# Mutating a minibinder against a Knr4/Smi1-like domain-containing protein

Target, a Knr4/Smi1-like domain-containing protein (possibly one domain of it): MTCEEIFPAAPPSRLTELEQRLGAKLPDAYRAYLGTQDGGALAGYNNVGIEVIFGVGEVPRWASLWRSLDSSGDVIPEGCIPVGADGGGGLFLLAVTGEDRGAVWYQSSELEEDDSGVVFPVVRDRLAGTWGEFLSSIGPLEDRRT

Starting minibinder, 83 residues: RGRRLRFRLDRKRGRLFLQDEDGDDIPQNSIKLSKVNLKEGEPVTIHLVLDGKVYKATLKLEMVSPDEVVARVLSAEPLKVRK

In silico complex, binder last:
Amino acid sequence: MTCEEIFPAAPPSRLTELEQRLGAKLPDAYRAYLGTQDGGALAGYNNVGIEVIFGVGEVPRWASLWRSLDSSGDVIPEGCIPVGADGGGGLFLLAVTGEDRGAVWYQSSELEEDDSGVVFPVVRDRLAGTWGEFLSSIGPLEDRRT
Amino acid sequence: RGRRLRFRLDRKRGRLFLQDEDGDDIPQNSIKLSKVNLKEGEPVTIHLVLDGKVYKATLKLEMVSPDEVVARVLSAEPLKVRK
């Protein structure tokens, strides 16, 4: 995984605060990640298109999980939180509750309407079953071919 | 509502990114440049995600600098989101 910037580990109090707001415990792998590095910015094009992993501590506003959670409200599926973004404003989501807890999903910024006028993302794809699996899958496009 | 919105023009990505009051991109809010005609100023209808809600909005876009587009909201209606 190639990162241009990695933010310092999130204080334990910020992890507890997130869990209190969610009313749920974070998946272990994700909680451990934030306790080691509180998100970061990724360089260049990569195979998943992720440009930022959000953090919960001392991070820029554009990398704030809190800001993303507040602004994206209705488009975030129940039981998920936004953990990153691509270059077009699409979100990477982590399931924190339910049968799919721990899974990482991608959701496009583009929305479309069904016949009843209800909107949903044009793309919503499951990428991995755990945070660790997701992180391990990130690489340059060239590396995936080799 | 008749509000004015500000977008950052990102030529490298070919997109307009909706900005908050502090000039930061608001997640889930971008428009592909291929979907708009900034030179003719024709209105565009898009989905906006604002304050946790989704709207179907018709915007009249105007480039006010090389990196900034201002939009006048001609109409907006709230939409329901499929969980």

The binder's acidic loop, Asp20 to Asp25, faces target Arg61 and Arg67. Binder Arg13, Phe17 and Gln28 meet the target's glycine-rich loop, Gly87 to Gly90, while the binder's tail runs along target Val119.

All structures are modelled, and every verdict on binding comes from a predicted interface score rather than a measurement. Mutations always name binder residues. Each mutant is built on and compared with the baseline, the best design so far.

## 1. p.Asp22Glu/p.Val81Met

Asp22 forms a salt bridge with target Arg61, and Val81 rests against target Asp74 and Val119. The mutant scores far above the start and becomes the baseline. Glu22 still touches Arg61 without the bridge, while Met81 reaches target Val75, Leu111 and Pro121. Fuller hydrophobic packing may help, but neither mutation is isolated.

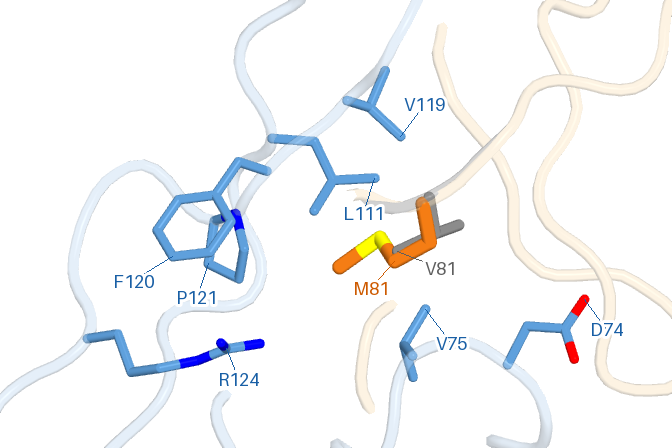
p.Val81Met near target Val75, Leu111 and Val119, with the old side chain gray, the new orange and target residues blue. Throughout, dashed lines are the polar contacts of just the one model drawn; the description keeps to bonds found in a majority of the models.

## 2. p.Gly52Arg/p.Val54Leu

Gly52 makes backbone hydrogen bonds with target Ser71 and Asp74; Val54 grazes target Val75, Leu111 and Val119. The pair scores far below the baseline. Leu54 packs more closely, but Arg52 loses the Ser71 bond and approaches target Arg21, suggesting charge repulsion.

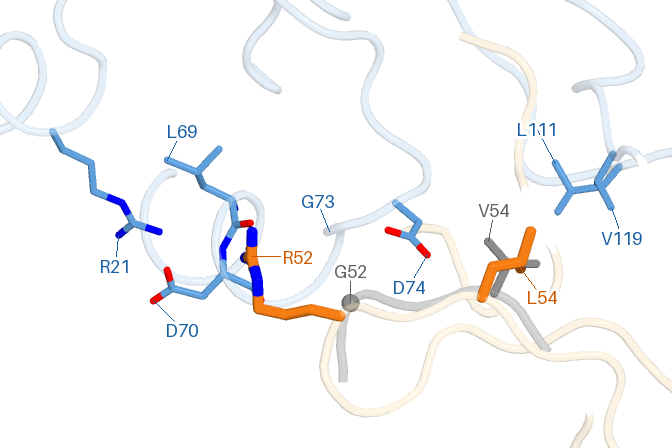
p.Gly52Arg/p.Val54Leu with target Arg21, Asp74 and Leu111.

## 3. p.Asp20Glu/p.Glu22Asp/p.Met81Ile

Asp20 pairs with target Arg61 and Arg67, Glu22 touches the former, and Met81 covers the patch around target Val119. The score falls far below the baseline. Glu20 keeps its bridges, but Asp22 hardly reaches the target and Ile81 loses target Leu111 and Pro121. Preserving charge is apparently not enough.

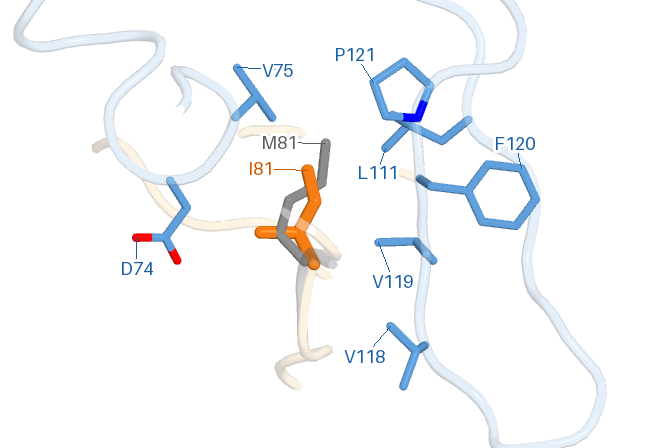
p.Met81Ile with target Leu111, Val119 and Pro121.

## 4. p.Ile26Glu/p.Ser30Leu

Ile26 skims target Arg67 and Ser71; Ser30 hydrogen-bonds to target Gly88 and Ser109. This mutant lands far below the baseline. Glu26 gains no salt bridge, Leu30 loses the serine's bonds, and binder Arg13 disengages. Leucine may crowd the glycine-rich loop.

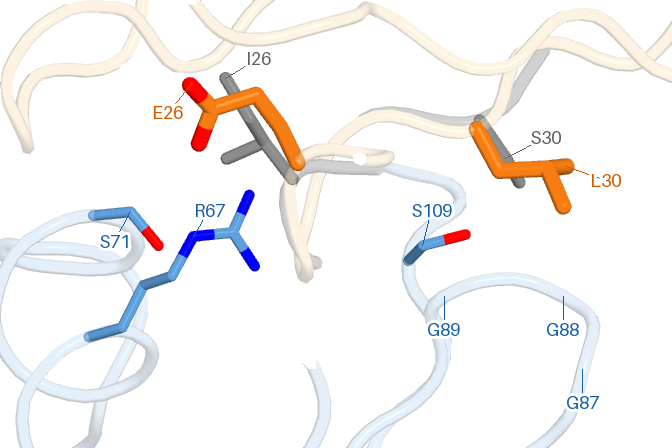
p.Ile26Glu/p.Ser30Leu with target Arg67, Gly88 and Ser109.

## 5. p.Ser30Ala/p.Lys83Arg

Ser30 bonds to target Gly88 and Ser109, while Lys83 only brushes target Pro77 and Arg124. Scoring above the baseline, this pair is carried forward. Ala30 keeps the backbone bond to Ser109. Arg83 forms a salt bridge with target Asp74, bonds to target Ile76 and lies against target Pro77 and Glu78, plausibly anchoring the tail.

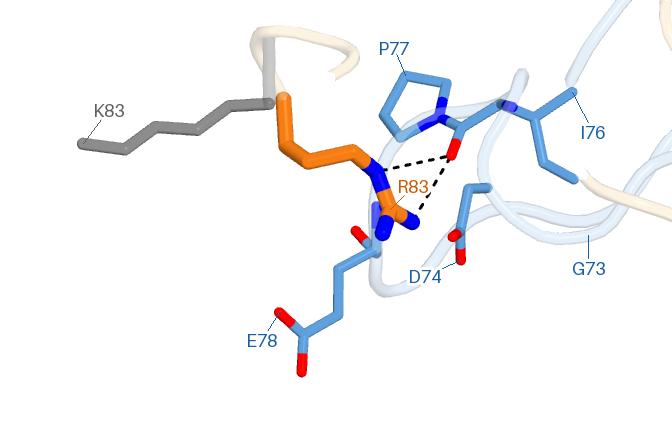
p.Lys83Arg with target Asp74, Ile76, Pro77 and Glu78.

## 6. p.Arg13Asp/p.Asp24Tyr/p.Ile26Trp

Arg13 pairs with target Glu51 and Asp24 with target Arg61; Ile26 grazes target Arg67 and Ser71. The result is far below the baseline. Tyr24 meets target Arg61 and Trp62, and Trp26 packs more closely, but those salt bridges vanish. Aromatic contact seems a poor substitute for matched charges.

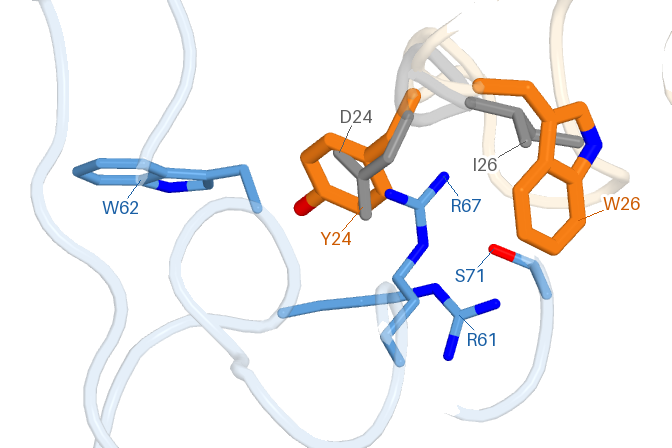
p.Asp24Tyr/p.Ile26Trp with target Arg61, Trp62, Arg67 and Ser71.

## 7. p.Arg13Lys/p.Leu79Lys

Arg13 engages target Glu51 and Gly87, and Leu79 leans on target Val119. The mutant scores below the baseline. Lys13 preserves the arginine's contacts and Lys79 adds a bridge to target Glu113, yet binder Met81 loses target Leu111. A charge at position 79 may unsettle nearby packing.

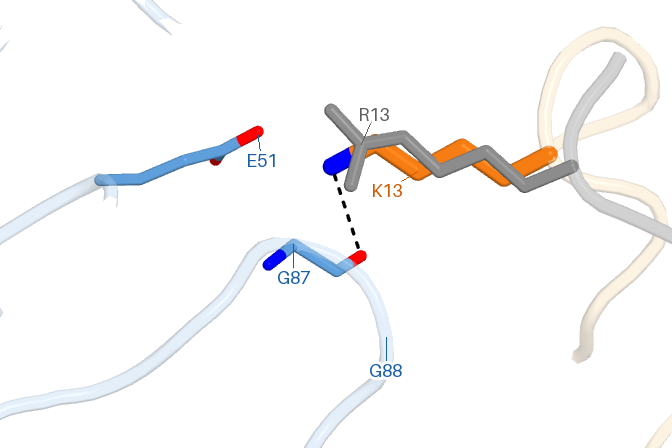
p.Arg13Lys with target Glu51, Gly87 and Gly88.

## 8. p.Ile26Leu/p.Arg83Tyr

Ile26 lightly touches target Arg67 and Ser71; Arg83 pairs with target Asp74. The score is about level with the baseline, which stays. Leu26 remains peripheral. Tyr83 bonds to the Asp74 backbone and lies against target Val75 to Pro77 and Arg124, perhaps offsetting the lost salt bridge.

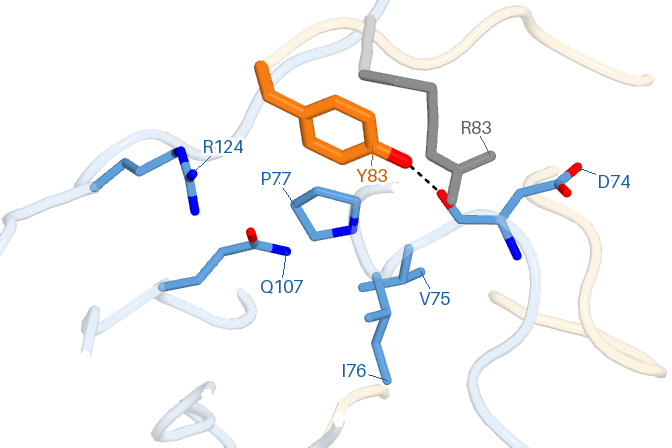
p.Arg83Tyr with target Asp74, Pro77 and Arg124, the old binder overlaid on the new pose.

## 9. p.Asp20Gln/p.Met81Trp

Asp20 bridges target Arg61 and Arg67, while Met81 sits among target Val75, Leu111 and Val119. Together the mutations score far below the baseline. Trp81 retains the methionine's partners, but Gln20 makes no lasting contact. The missing charge is a likely cause, though tryptophan's bulk may contribute.

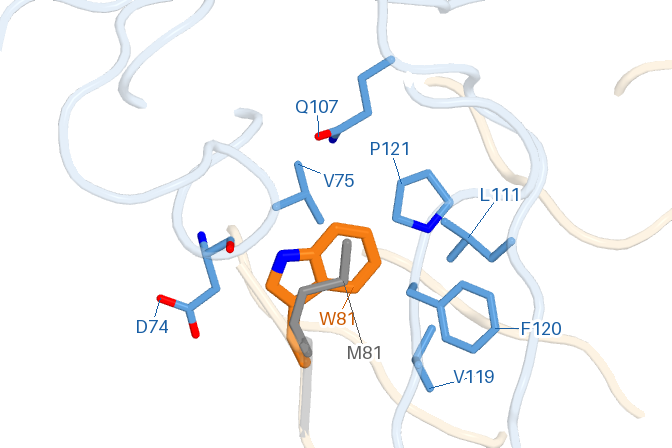
p.Met81Trp with target Asp74, Leu111 and Val119.

## 10. p.Gln28Glu/p.Asn29Gln/p.Met81Val

Gln28 hydrogen-bonds to target Gly89 and Gln107 to Ser109, Asn29 bonds to target Ser109, and Met81 covers the Val119 patch. This combination drops far below the baseline. Glu28 turns to target Arg67 and Ser68, Gln29 loses its bond, and Val81 covers less surface. Losing the glutamine's network plausibly matters.

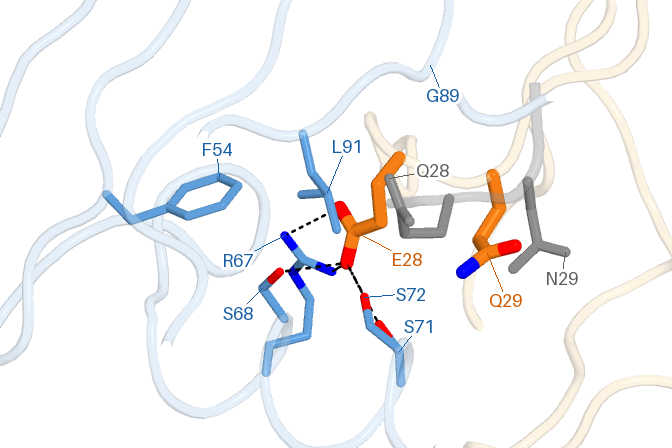
p.Gln28Glu/p.Asn29Gln with target Arg67, Ser68 and Gly89, the old binder overlaid on the new pose.

## 11. p.Arg15Thr/p.Gln28Ser

Arg15 contacts target Gly88 and Glu110; Gln28 holds its network beside target Leu91. The mutant comes in far below the baseline. Both replacements merely graze the target, probably because they are too short.

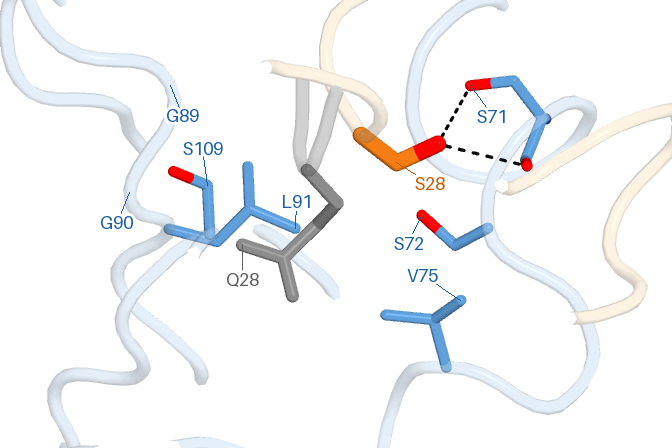
p.Gln28Ser with target Gly89, Leu91 and Ser109.

## 12. p.Asp24Thr/p.Asn29Arg

Asp24 pairs with target Arg61, and the Asn29 backbone bonds to target Ser109. Their replacement scores far below the baseline. Thr24 touches target Trp62 and Arg67 without a salt bridge, and Arg29 switches to target Ser71. Binder Gln28 also sheds bonds, suggesting a displaced loop.

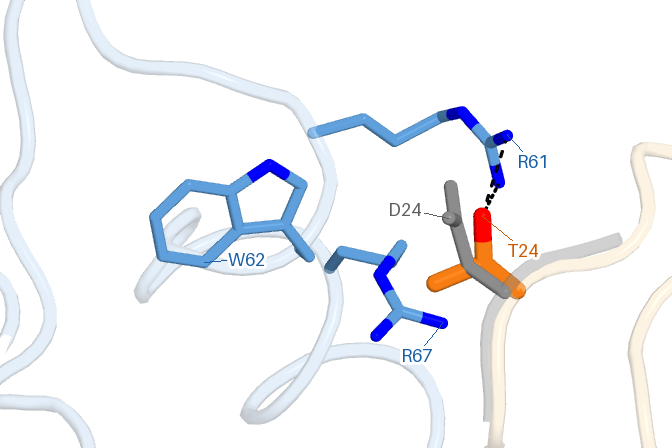
p.Asp24Thr with target Arg61, Trp62 and Arg67.

## 13. p.Arg13Lys/p.Ala30Ser/p.Arg83Lys

Arg13, Ala30 and Arg83 engage target Glu51, Ser109 and Asp74, respectively. The score sits far below the baseline. Lys13 keeps its partners, Ser30 trades Ser109 for target Gly88, and Lys83 loses steady contact. The reversions at 30 and 83 look the likelier cause.

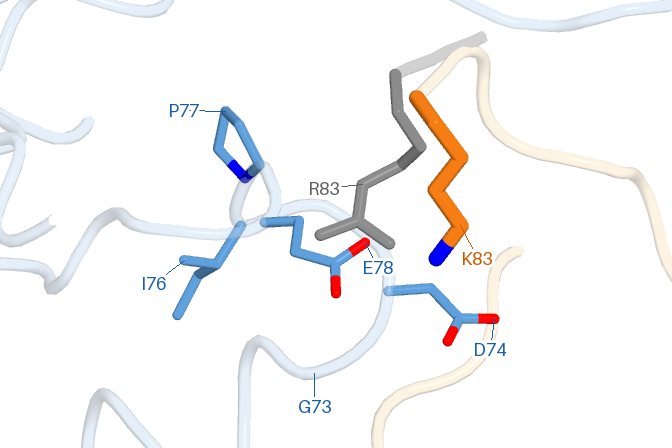
p.Arg83Lys with target Asp74, Pro77 and Glu78.

## 14. p.Phe17Leu/p.His47Asp

Phe17 lies over target Gly87 and Gly88, and His47 hydrogen-bonds to target Glu113. The pair falls far below the baseline. Leu17 keeps only Gly88, while Asp47 puts a negative charge beside Glu113. Reduced packing and repulsion could both contribute.

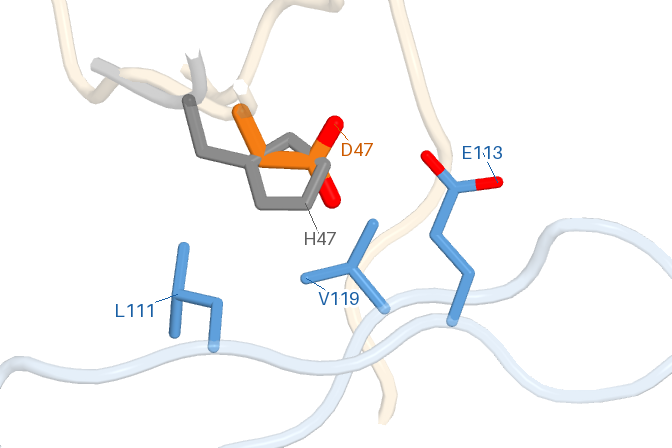
p.His47Asp with target Leu111, Glu113 and Val119.

## 15. p.Glu22Asp/p.Gln28Lys

Glu22 touches target Arg61; Gln28 links target Gly89 with Gln107 to Ser109. This mutant scores far below the baseline. Asp22 regains its salt bridge, but Lys28 abandons the network for target Ser71. Lysine probably cannot replace an amide that both donates and accepts hydrogen bonds.

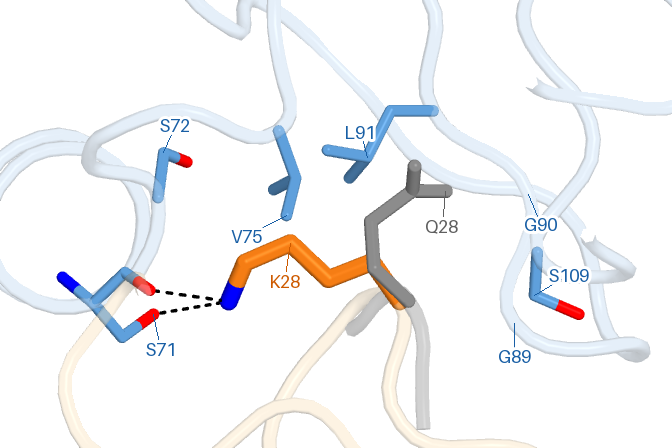
p.Gln28Lys with target Ser71, Gly89 and Ser109.

## 16. p.Arg13Lys/p.Val44Ile/p.Met81Val

Arg13 engages target Glu51 and Gly87, Val44 has no stable target partner, and Met81 spans the Val119 patch. The mutant scores above the baseline and replaces it. Lys13 keeps the same contacts, Ile44 gains none, and Val81 touches only target Asp74 and Val119. These contacts do not explain the gain, but methionine's reach appears dispensable.

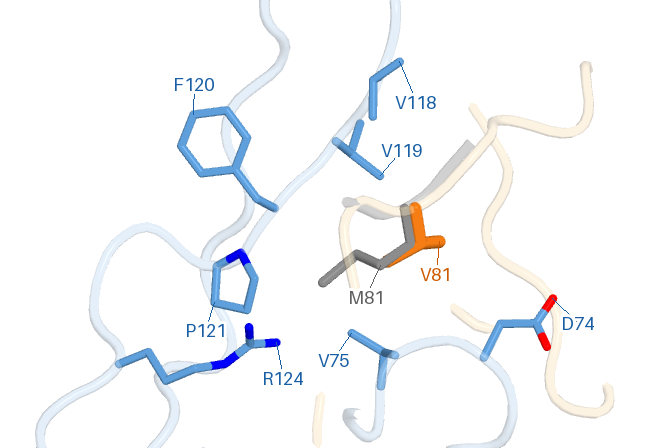
p.Met81Val with target Asp74, Val75 and Val119.

## 17. p.Gly52Lys/p.Val54Phe

Gly52 bonds to the backbone of target Ser71 and Asp74, and Val54 touches target Val119. The outcome is far below the baseline. Lys52 exchanges those bonds for a bridge to target Asp70, and Phe54 shifts to target Val75 and Leu111. As in mutant 2, binder Gln28 loses bonds, so added bulk may shift the binder.

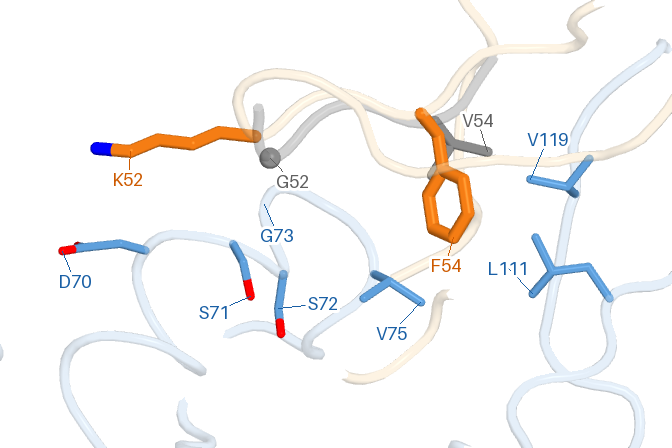
p.Gly52Lys/p.Val54Phe with target Asp70, Val75 and Leu111.

## 18. p.Ala30Ser/p.Arg83Lys

Ala30 bonds to target Ser109, while Arg83 lies along target Asp74, Pro77 and Glu78. Reverting both scores far below the baseline. Ser30 again switches to target Gly88, and binder Gln28 and Asn29 lose their Ser109 bonds. Lys83 keeps the hydrogen bonds but not the packing. Either change could be responsible.

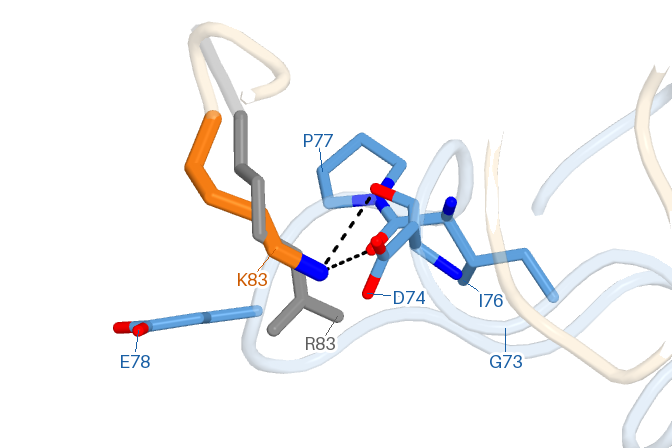
p.Arg83Lys with target Asp74, Ile76 and Pro77.

## The final design and what the predictions favor

Mutant 16 is the overall best, scoring far above the start with a confidently predicted interface. It carries p.Arg13Lys/p.Asp22Glu/p.Ser30Ala/p.Val44Ile/p.Lys83Arg, with position 81 back at valine.

Final sequence: RGRRLRFRLDRKKGRLFLQDEEGDDIPQNAIKLSKVNLKEGEPITIHLVLDGKVYKATLKLEMVSPDEVVARVLSAEPLKVRR

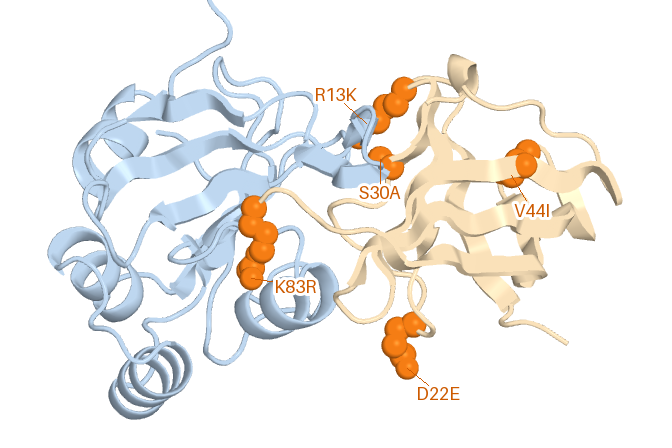
The final complex, with the target pale blue, the binder pale orange and side chains that differ from the start as orange spheres.

Because mutations come in groups, preferences at single positions are inferences. Around the target's glycine-rich loop and Ser109, the predictions favor binder Gln28 for its hydrogen bonds, with Asn29, a small Ala30 and an aromatic Phe17. They also favor matched charges: aspartates at 20 and 24 facing target Arg61 and Arg67, and lysine or arginine at 13 facing target Glu51.

In the binder's tail, they favor Leu79 and valine or methionine at 81 against target Val119. Position 83 suits a side chain that packs against target Pro77, either arginine or apparently tyrosine.

The predictions disfavor replacing Gln28, adding bulk at Gly52 and Val54, neutralizing Asp20 or Asp24, and placing acids at 13 or 47 beside target glutamates. A new salt bridge seldom appears to repay the loss of existing hydrogen bonds to the target's backbone.